This document discusses a nanobody against the XRE family transcriptional regulator from Butyricimonas.

Target sequence: MKTKVQLYTSEKAKQYRLDADMSLRYLGDCLNVSHTFIHDVEDPEKDQAYNLNHINELAKIFKCTLWDFIPEKPL

Starting nanobody, numbered sequentially along the chain: QVQLVESGGGSVQPGESLRLSCQASGRPVSSLTMAWYRQAPGKQRELVARIFKTGLTNYGDSAWGRFTISRDNTRNTVYLQMTSLNVEDTAVYYCNGRYYERGDRLEVYEYWGRGTQVTVSS

The two are predicted to dock like this:
Amino acid sequence: MKTKVQLYTSEKAKQYRLDADMSLRYLGDCLNVSHTFIHDVEDPEKDQAYNLNHINELAKIFKCTLWDFIPEKPL
Amino acid sequence: QVQLVESGGGSVQPGESLRLSCQASGRPVSSLTMAWYRQAPGKQRELVARIFKTGLTNYGDSAWGRFTISRDNTRNTVYLQMTSLNVEDTAVYYCNGRYYERGDRLEVYEYWGRGTQVTVSS
């Protein structure tokens, strides 16, 4: 099970992916990870979560800030 | 090309409400990620609220659950409903829109309105 902060990050990244009409495979290619990893990260019932390096790359891909994926206050 | 025009700004007293409007042209707002930012004198522009194409919303800390972003696809307009306004909310409020194009890499296109002034003073 993901923690609350991991769920927050996964949901924000999923919304950016959907807004850009990206498939799981497209985003996986951008992050140099498998589409299965993206699938599992987006599944709230799985343990997989984005790490800090992934979050940094997401911000670069979507041309946004790391704060878009990380809550300011602890959850 | 996308154009964004804000309206609804003005002067109010603390505790009052305002609704800002941002009318888009050139693309449907349903195809854009829309947001409100604000900039007070001497401060950096900060996120107030965002609405994704899916309809999910995201708020900056400054909103404190007092502000609501919404979208009307038939009027091609995004709103910011502001309640319980205080002096710290005084700023120029800017409408922002983004859309994406996939290719060899993701291209991000971003547009800004000219802004609308909100002044809260007693």

Every structure and every binding effect described here is a computed prediction; nothing was measured at the bench.

The first mutant, T33N/F52Y/R102K, is predicted to bind more weakly than the starting design, which therefore stays the reference. In the reference, binder T33 (CDR1) hydrogen-bonds to target D19, F52 (CDR2) packs against target Q15, Y16 and D19, and R102 (CDR3) hydrogen-bonds to the backbone of target A20 and D21 while packing on D21, M22 and Y26. The model cannot settle where any of the three new side chains goes, so the contacts do not say which substitution is responsible.

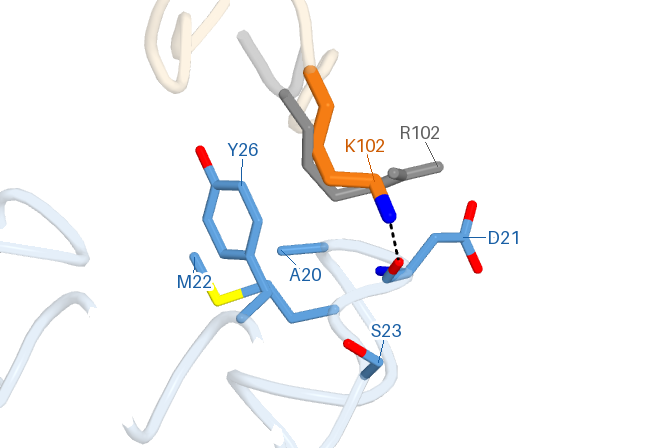
Close-up of R102K, with the old side chain in gray, the new one in orange and target residues A20, D21, M22, S23 and Y26 in blue. Dashes in these pictures mark polar contacts in a single prediction; the text goes by what most predictions agree on, which may be fewer bonds.

Next comes T33V/F52Y, and here the predicted loss is large. The reference is unchanged. Both positions face target D19, T33 through a hydrogen bond and F52 through packing. Valine is close to threonine in size but has no hydroxyl, so it cannot make that hydrogen bond, which probably contributes. F52Y is present too, and neither new side chain is placed reliably, so the blame cannot be divided.

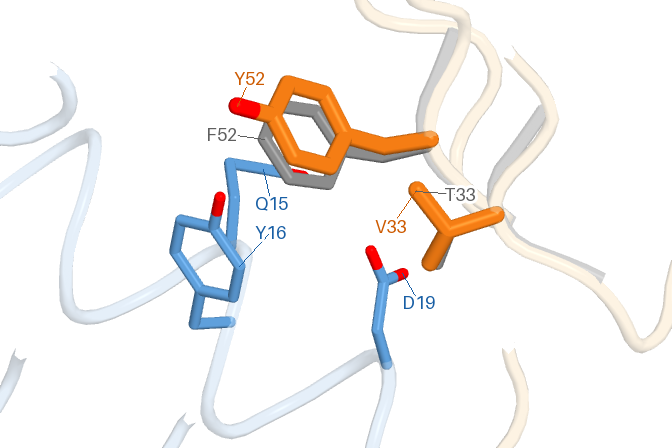
Close-up of F52Y and T33V beside target Q15, Y16 and D19.

The mutant T54S/N58D/R105K has improved predicted binding. In CDR2, S54 keeps the hydrogen bond to target Q15 but gives up T54's packing on target L18. N58 only packed on target K12, whereas D58 forms a salt bridge with it. In CDR3, residue 105 makes only marginal contact with target Y26 before and after, and nearby Y100 now also packs on target F62. An acidic side chain opposite a lysine is a likely source of the gain, though the three substitutions were not separated. All three are carried into the new reference.

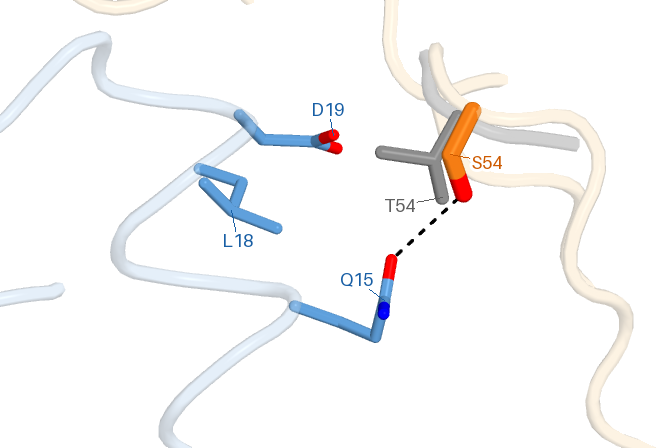
Close-up of T54S with target Q15, L18 and D19.

With F52S/D58S/V108S, predicted affinity falls sharply, and the reference stands. The substitutions remove an aromatic ring that packs on target Q15, Y16 and D19, the acid that pairs with target K12, and a CDR3 valine that packs on target K63. Serine is small and uncharged, so it probably cannot replace either the ring's contact area or the aspartate's charge. The new side chains have no dependable position in the model.

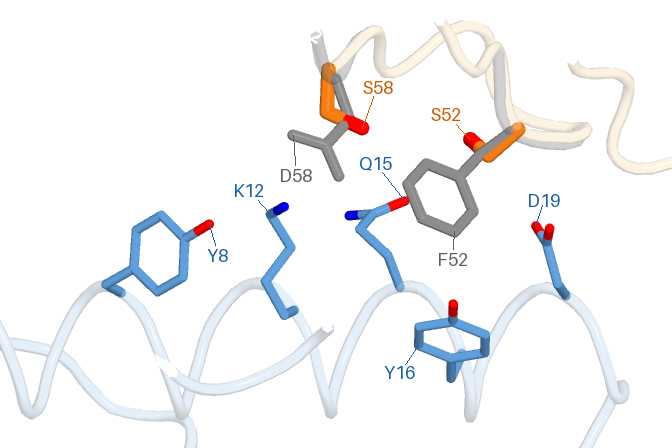
Close-up of F52S and D58S, laid onto the earlier design's pose, near target Y8, K12, Q15, Y16 and D19.

Three CDR3 substitutions make up Y100T/R102Y/K105H, which is predicted to bind much more weakly; the reference is kept. Y100 had packed on target D19, A20 and F62, and R102 had hydrogen-bonded to the backbone of D21 while packing on D21, M22 and Y26. Threonine is much smaller than tyrosine, and tyrosine lacks arginine's positive charge, so both swaps plausibly cost something. K105 had little contact to lose. The replacements are not confidently placed, so this remains a guess.

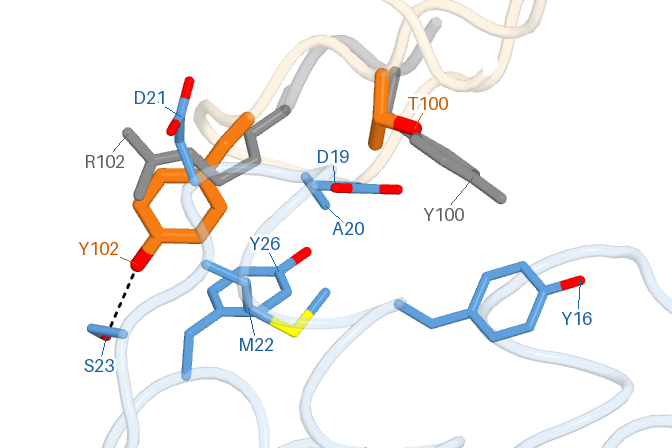
Close-up of R102Y and Y100T with target Y16, D19, A20, D21, M22, S23 and Y26.

In R50M/R98K/G103I, a large predicted loss appears again, leaving the reference as it was. R50 (CDR2) had a salt bridge with target D68; M50 has only slight contact with target K12 and Y16. R98 (CDR3) had hydrogen bonds to the backbone of target F62 and K63, and K98 merely grazes that stretch. I103 finds no lasting contact. Elsewhere, K53 loses its salt bridge with target D21. Methionine carries no charge, so the lost pairing with D68 is a reasonable suspect, but not an isolated one.

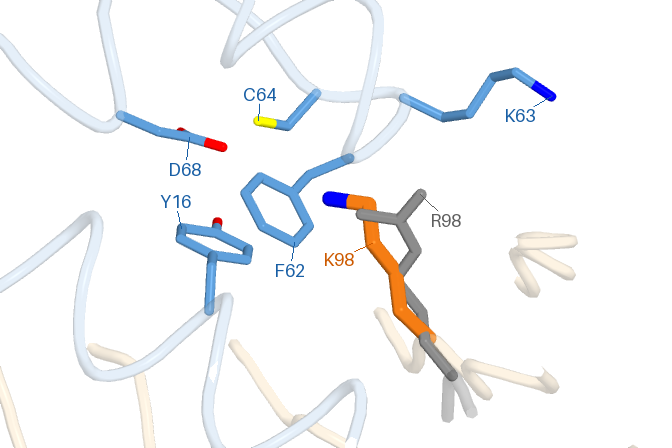
Close-up of R98K near target Y16, F62, K63, C64 and D68.

The mutant S54N/D58E/G103L is also predicted to bind far more weakly, and the reference does not move. On paper two of these swaps are mild: asparagine is still polar, and glutamate keeps the negative charge that D58 offers target K12. Leucine, however, puts a bulky side chain where glycine has none, which may crowd the loop. With no reliable placement for any of the three, the contacts leave the result unexplained.

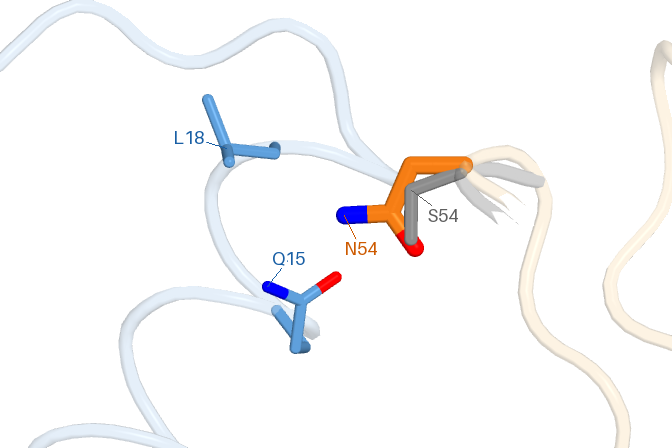
Close-up of S54N, laid onto the earlier design's pose, with target Q15 and L18.

Then L56F/D58F/R98K: predicted affinity rises, and all three substitutions enter the reference. In CDR2, F56 packs on target E11 as well as Q15, where L56 reached only Q15. F58 trades the salt bridge with target K12 for packing on K12 and D68. K98 keeps a hydrogen bond to the backbone of target K63 but not the one to F62. The larger ring at 56 may help by covering more of the target, though the trio cannot show this by itself.

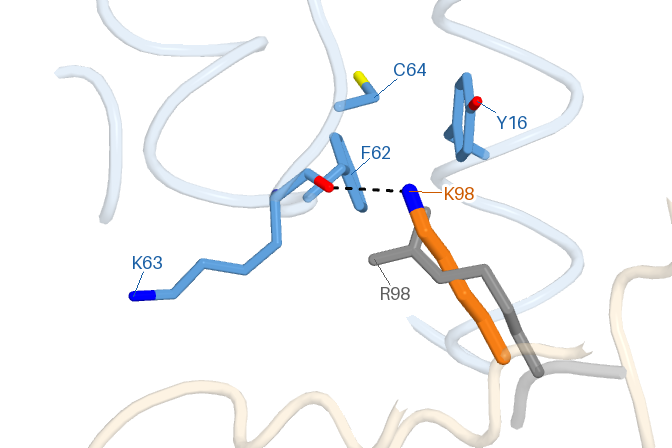
Close-up of R98K with target Y16, F62, K63 and C64.

A single substitution, F58D, follows, and it is expected to enhance affinity further. Because it stands alone, the gain belongs to it. D58 regains the salt bridge with target K12 and still packs on it, while the contact with target D68 goes. Some contacts elsewhere are lost, including the hydrogen bond from Y100 to the backbone of target F62. The likeliest reason is charge: aspartate complements lysine and phenylalanine does not. The reference now has D58 along with F56 and K98.

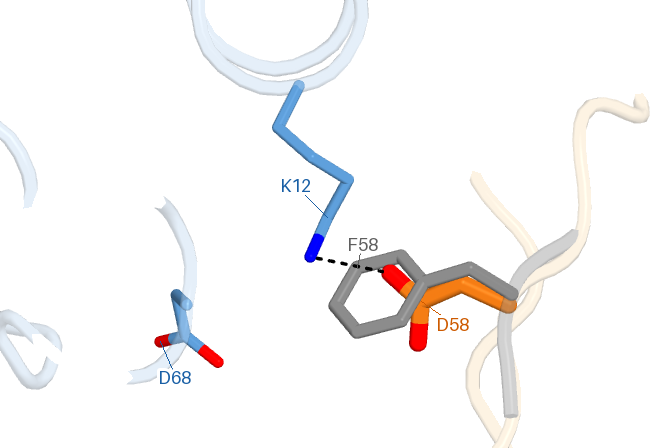
Close-up of F58D beside target K12 and D68.

For T33R/R50F/F56E, the prediction is a large loss, so the reference holds. The mutant removes T33's hydrogen bond to target D19, R50's salt bridge with target D68 and F56's packing on target E11 and Q15. Glutamate at 56 would bring a negative charge toward the negative E11, a probable penalty. None of the new side chains is confidently positioned, and their effects cannot be told apart.

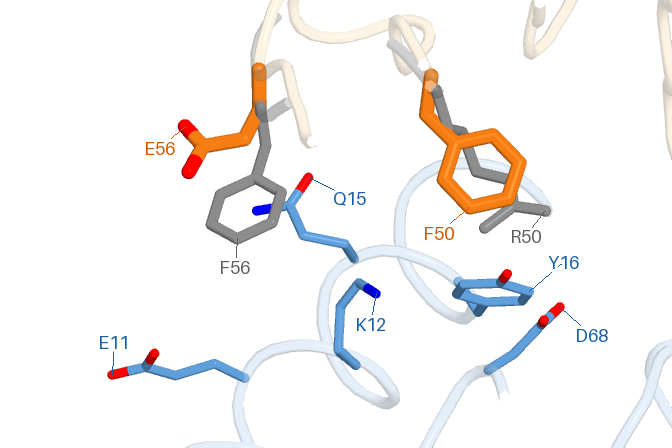
Close-up of R50F and F56E near target E11, K12, Q15, Y16 and D68.

S54M/V108I sees its predicted binding much reduced, with no change of reference. M54 packs on target L18 but cannot replace the hydrogen bond S54 makes to target Q15, a likely cost. I108 actually gains contact, packing on target F62 as well as K63. Meanwhile K98 loses its hydrogen bond to the backbone of K63, and Y100 its packing on F62. An added contact at one position does not guarantee a better design.

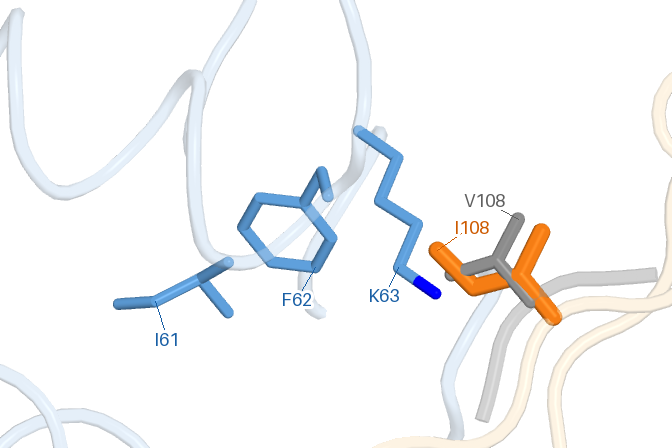
Close-up of V108I with target I61, F62 and K63.

The related mutant S54A/G103S/V108I is likewise predicted to bind much more weakly, and the reference remains. Alanine has no polar group with which to keep the hydrogen bond to target Q15, which fits the result. S103 makes no lasting contact, I108 again packs on target F62 and K63, and Y100 again loses F62. Since V108I is present in both mutants, its share and that of position 54 stay entangled.

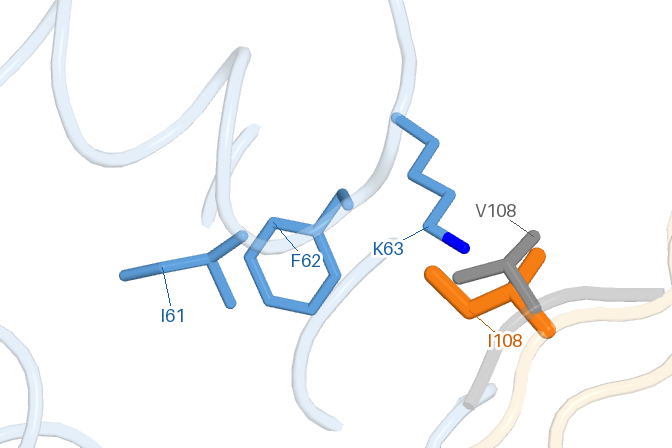
Close-up of V108I in this second combination, with target I61, F62 and K63.

D58Q/Y100F/L106Y brings another large predicted loss; the reference is retained. Q58 still packs on target K12 and hydrogen-bonds to the backbone of target D68, but the salt bridge is gone. F100 keeps all the packing of Y100. In CDR3, Y106 holds on to target A20 and M22 and adds Y26, yet leaves I61 and F62. Losing the charge at 58 is a plausible cause, as is the poorer fit at 106.

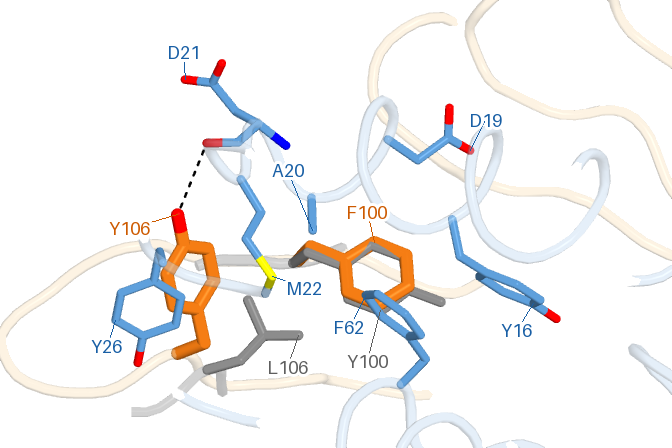
Close-up of L106Y and Y100F with target Y16, D19, A20, D21, M22, Y26 and F62.

With M34I/K98R, predicted binding is improved, and both substitutions are adopted. Residue 34 (CDR1) has no steady contact with the target in either form, so any effect it has would be indirect. R98 hydrogen-bonds to the backbone of target F62 and K63, where K98 reached only K63. Y100 and L106 also regain hydrogen bonds to this stretch. Arginine's larger polar group may suit the site better, but M34I could share the credit.

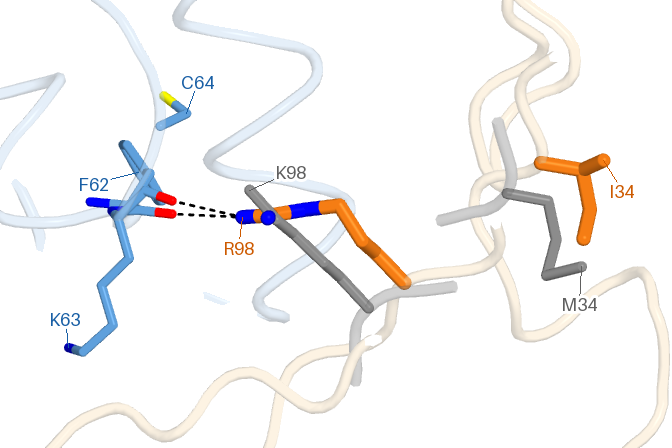
Close-up of K98R and M34I near target F62, K63 and C64.

The mutant D58Y/R102F is predicted to bind far more weakly than this reference, which stays. Y58 leaves target K12 and instead packs on and hydrogen-bonds to target Y8. F102 packs on target M22 and Y26 but loses R102's hydrogen bonds to the backbone of A20 and D21. Both substitutions discard a charged side chain for an aromatic one, so lost polar contacts probably outweigh the new packing.

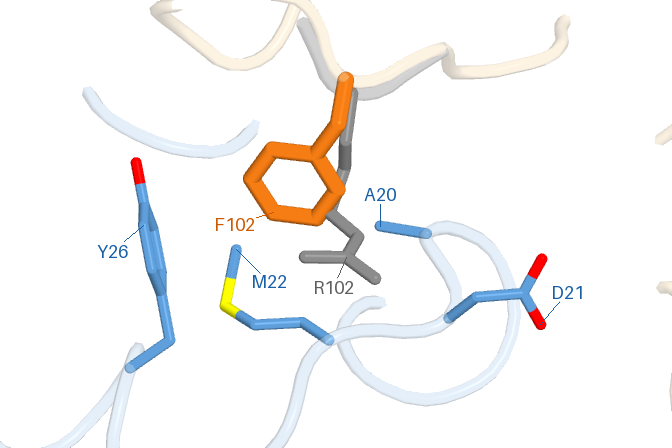
Close-up of R102F with target A20, D21, M22 and Y26.

In F52Y/L106P, predicted affinity drops steeply, and the reference is again kept. Y52 packs on target Q15, Y16 and D19, but no longer on K12. P106 retains packing on target M22 and its backbone hydrogen bond to K63, while losing A20, I61 and F62. R50 also loses its salt bridge with target D68. Proline's smaller side chain probably covers the greasy patch less well than leucine's.

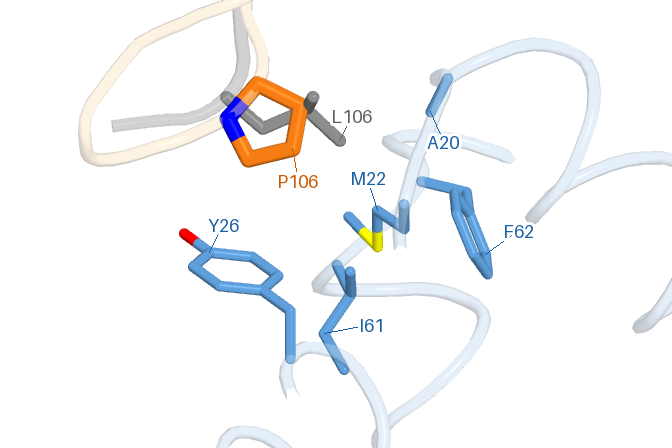
Close-up of L106P with target A20, M22, Y26, I61 and F62.

The best design is therefore the reference set by M34I/K98R. It differs from the start by M34I, T54S, L56F, N58D and R105K, with position 98 back to arginine, and its predicted gain over the start is large.

Best design: QVQLVESGGGSVQPGESLRLSCQASGRPVSSLTIAWYRQAPGKQRELVARIFKSGFTDYGDSAWGRFTISRDNTRNTVYLQMTSLNVEDTAVYYCNGRYYERGDKLEVYEYWGRGTQVTVSS

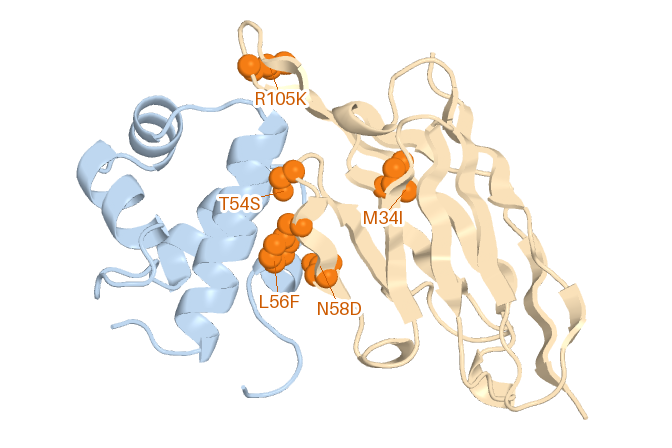
The whole final complex, with the target in pale blue, the binder in pale orange and the side chains that differ from the start as orange spheres.

What does this target want from a binder? The clearest lesson is at position 58, where the predictions favor aspartate facing target K12: it beat phenylalanine in the only substitution tested alone. Serine, glutamate, glutamine and tyrosine all appeared in weaker mutants, though always in company.

The rest is more tentative. Around target E11, Q15 and Y16, the predictions favor aromatic rings at 52 and 56, with phenylalanine in both places, and a small hydroxyl side chain at 54 to hydrogen-bond to Q15. Threonine at 33 is best left facing D19, and arginine at 50 facing D68. In CDR3, they favor tyrosine at 100, arginine at 102, leucine at 106 over the A20, M22, I61 and F62 patch, and valine at 108. Position 98 accepts lysine or arginine, with arginine in the best design.

What to avoid is losing charge opposite K12 or D68, placing an acid near E11, and adding a side chain at G103, which occurred only in weaker mutants. Most of these warnings come from combined substitutions, so they are best treated as hypotheses to test one at a time.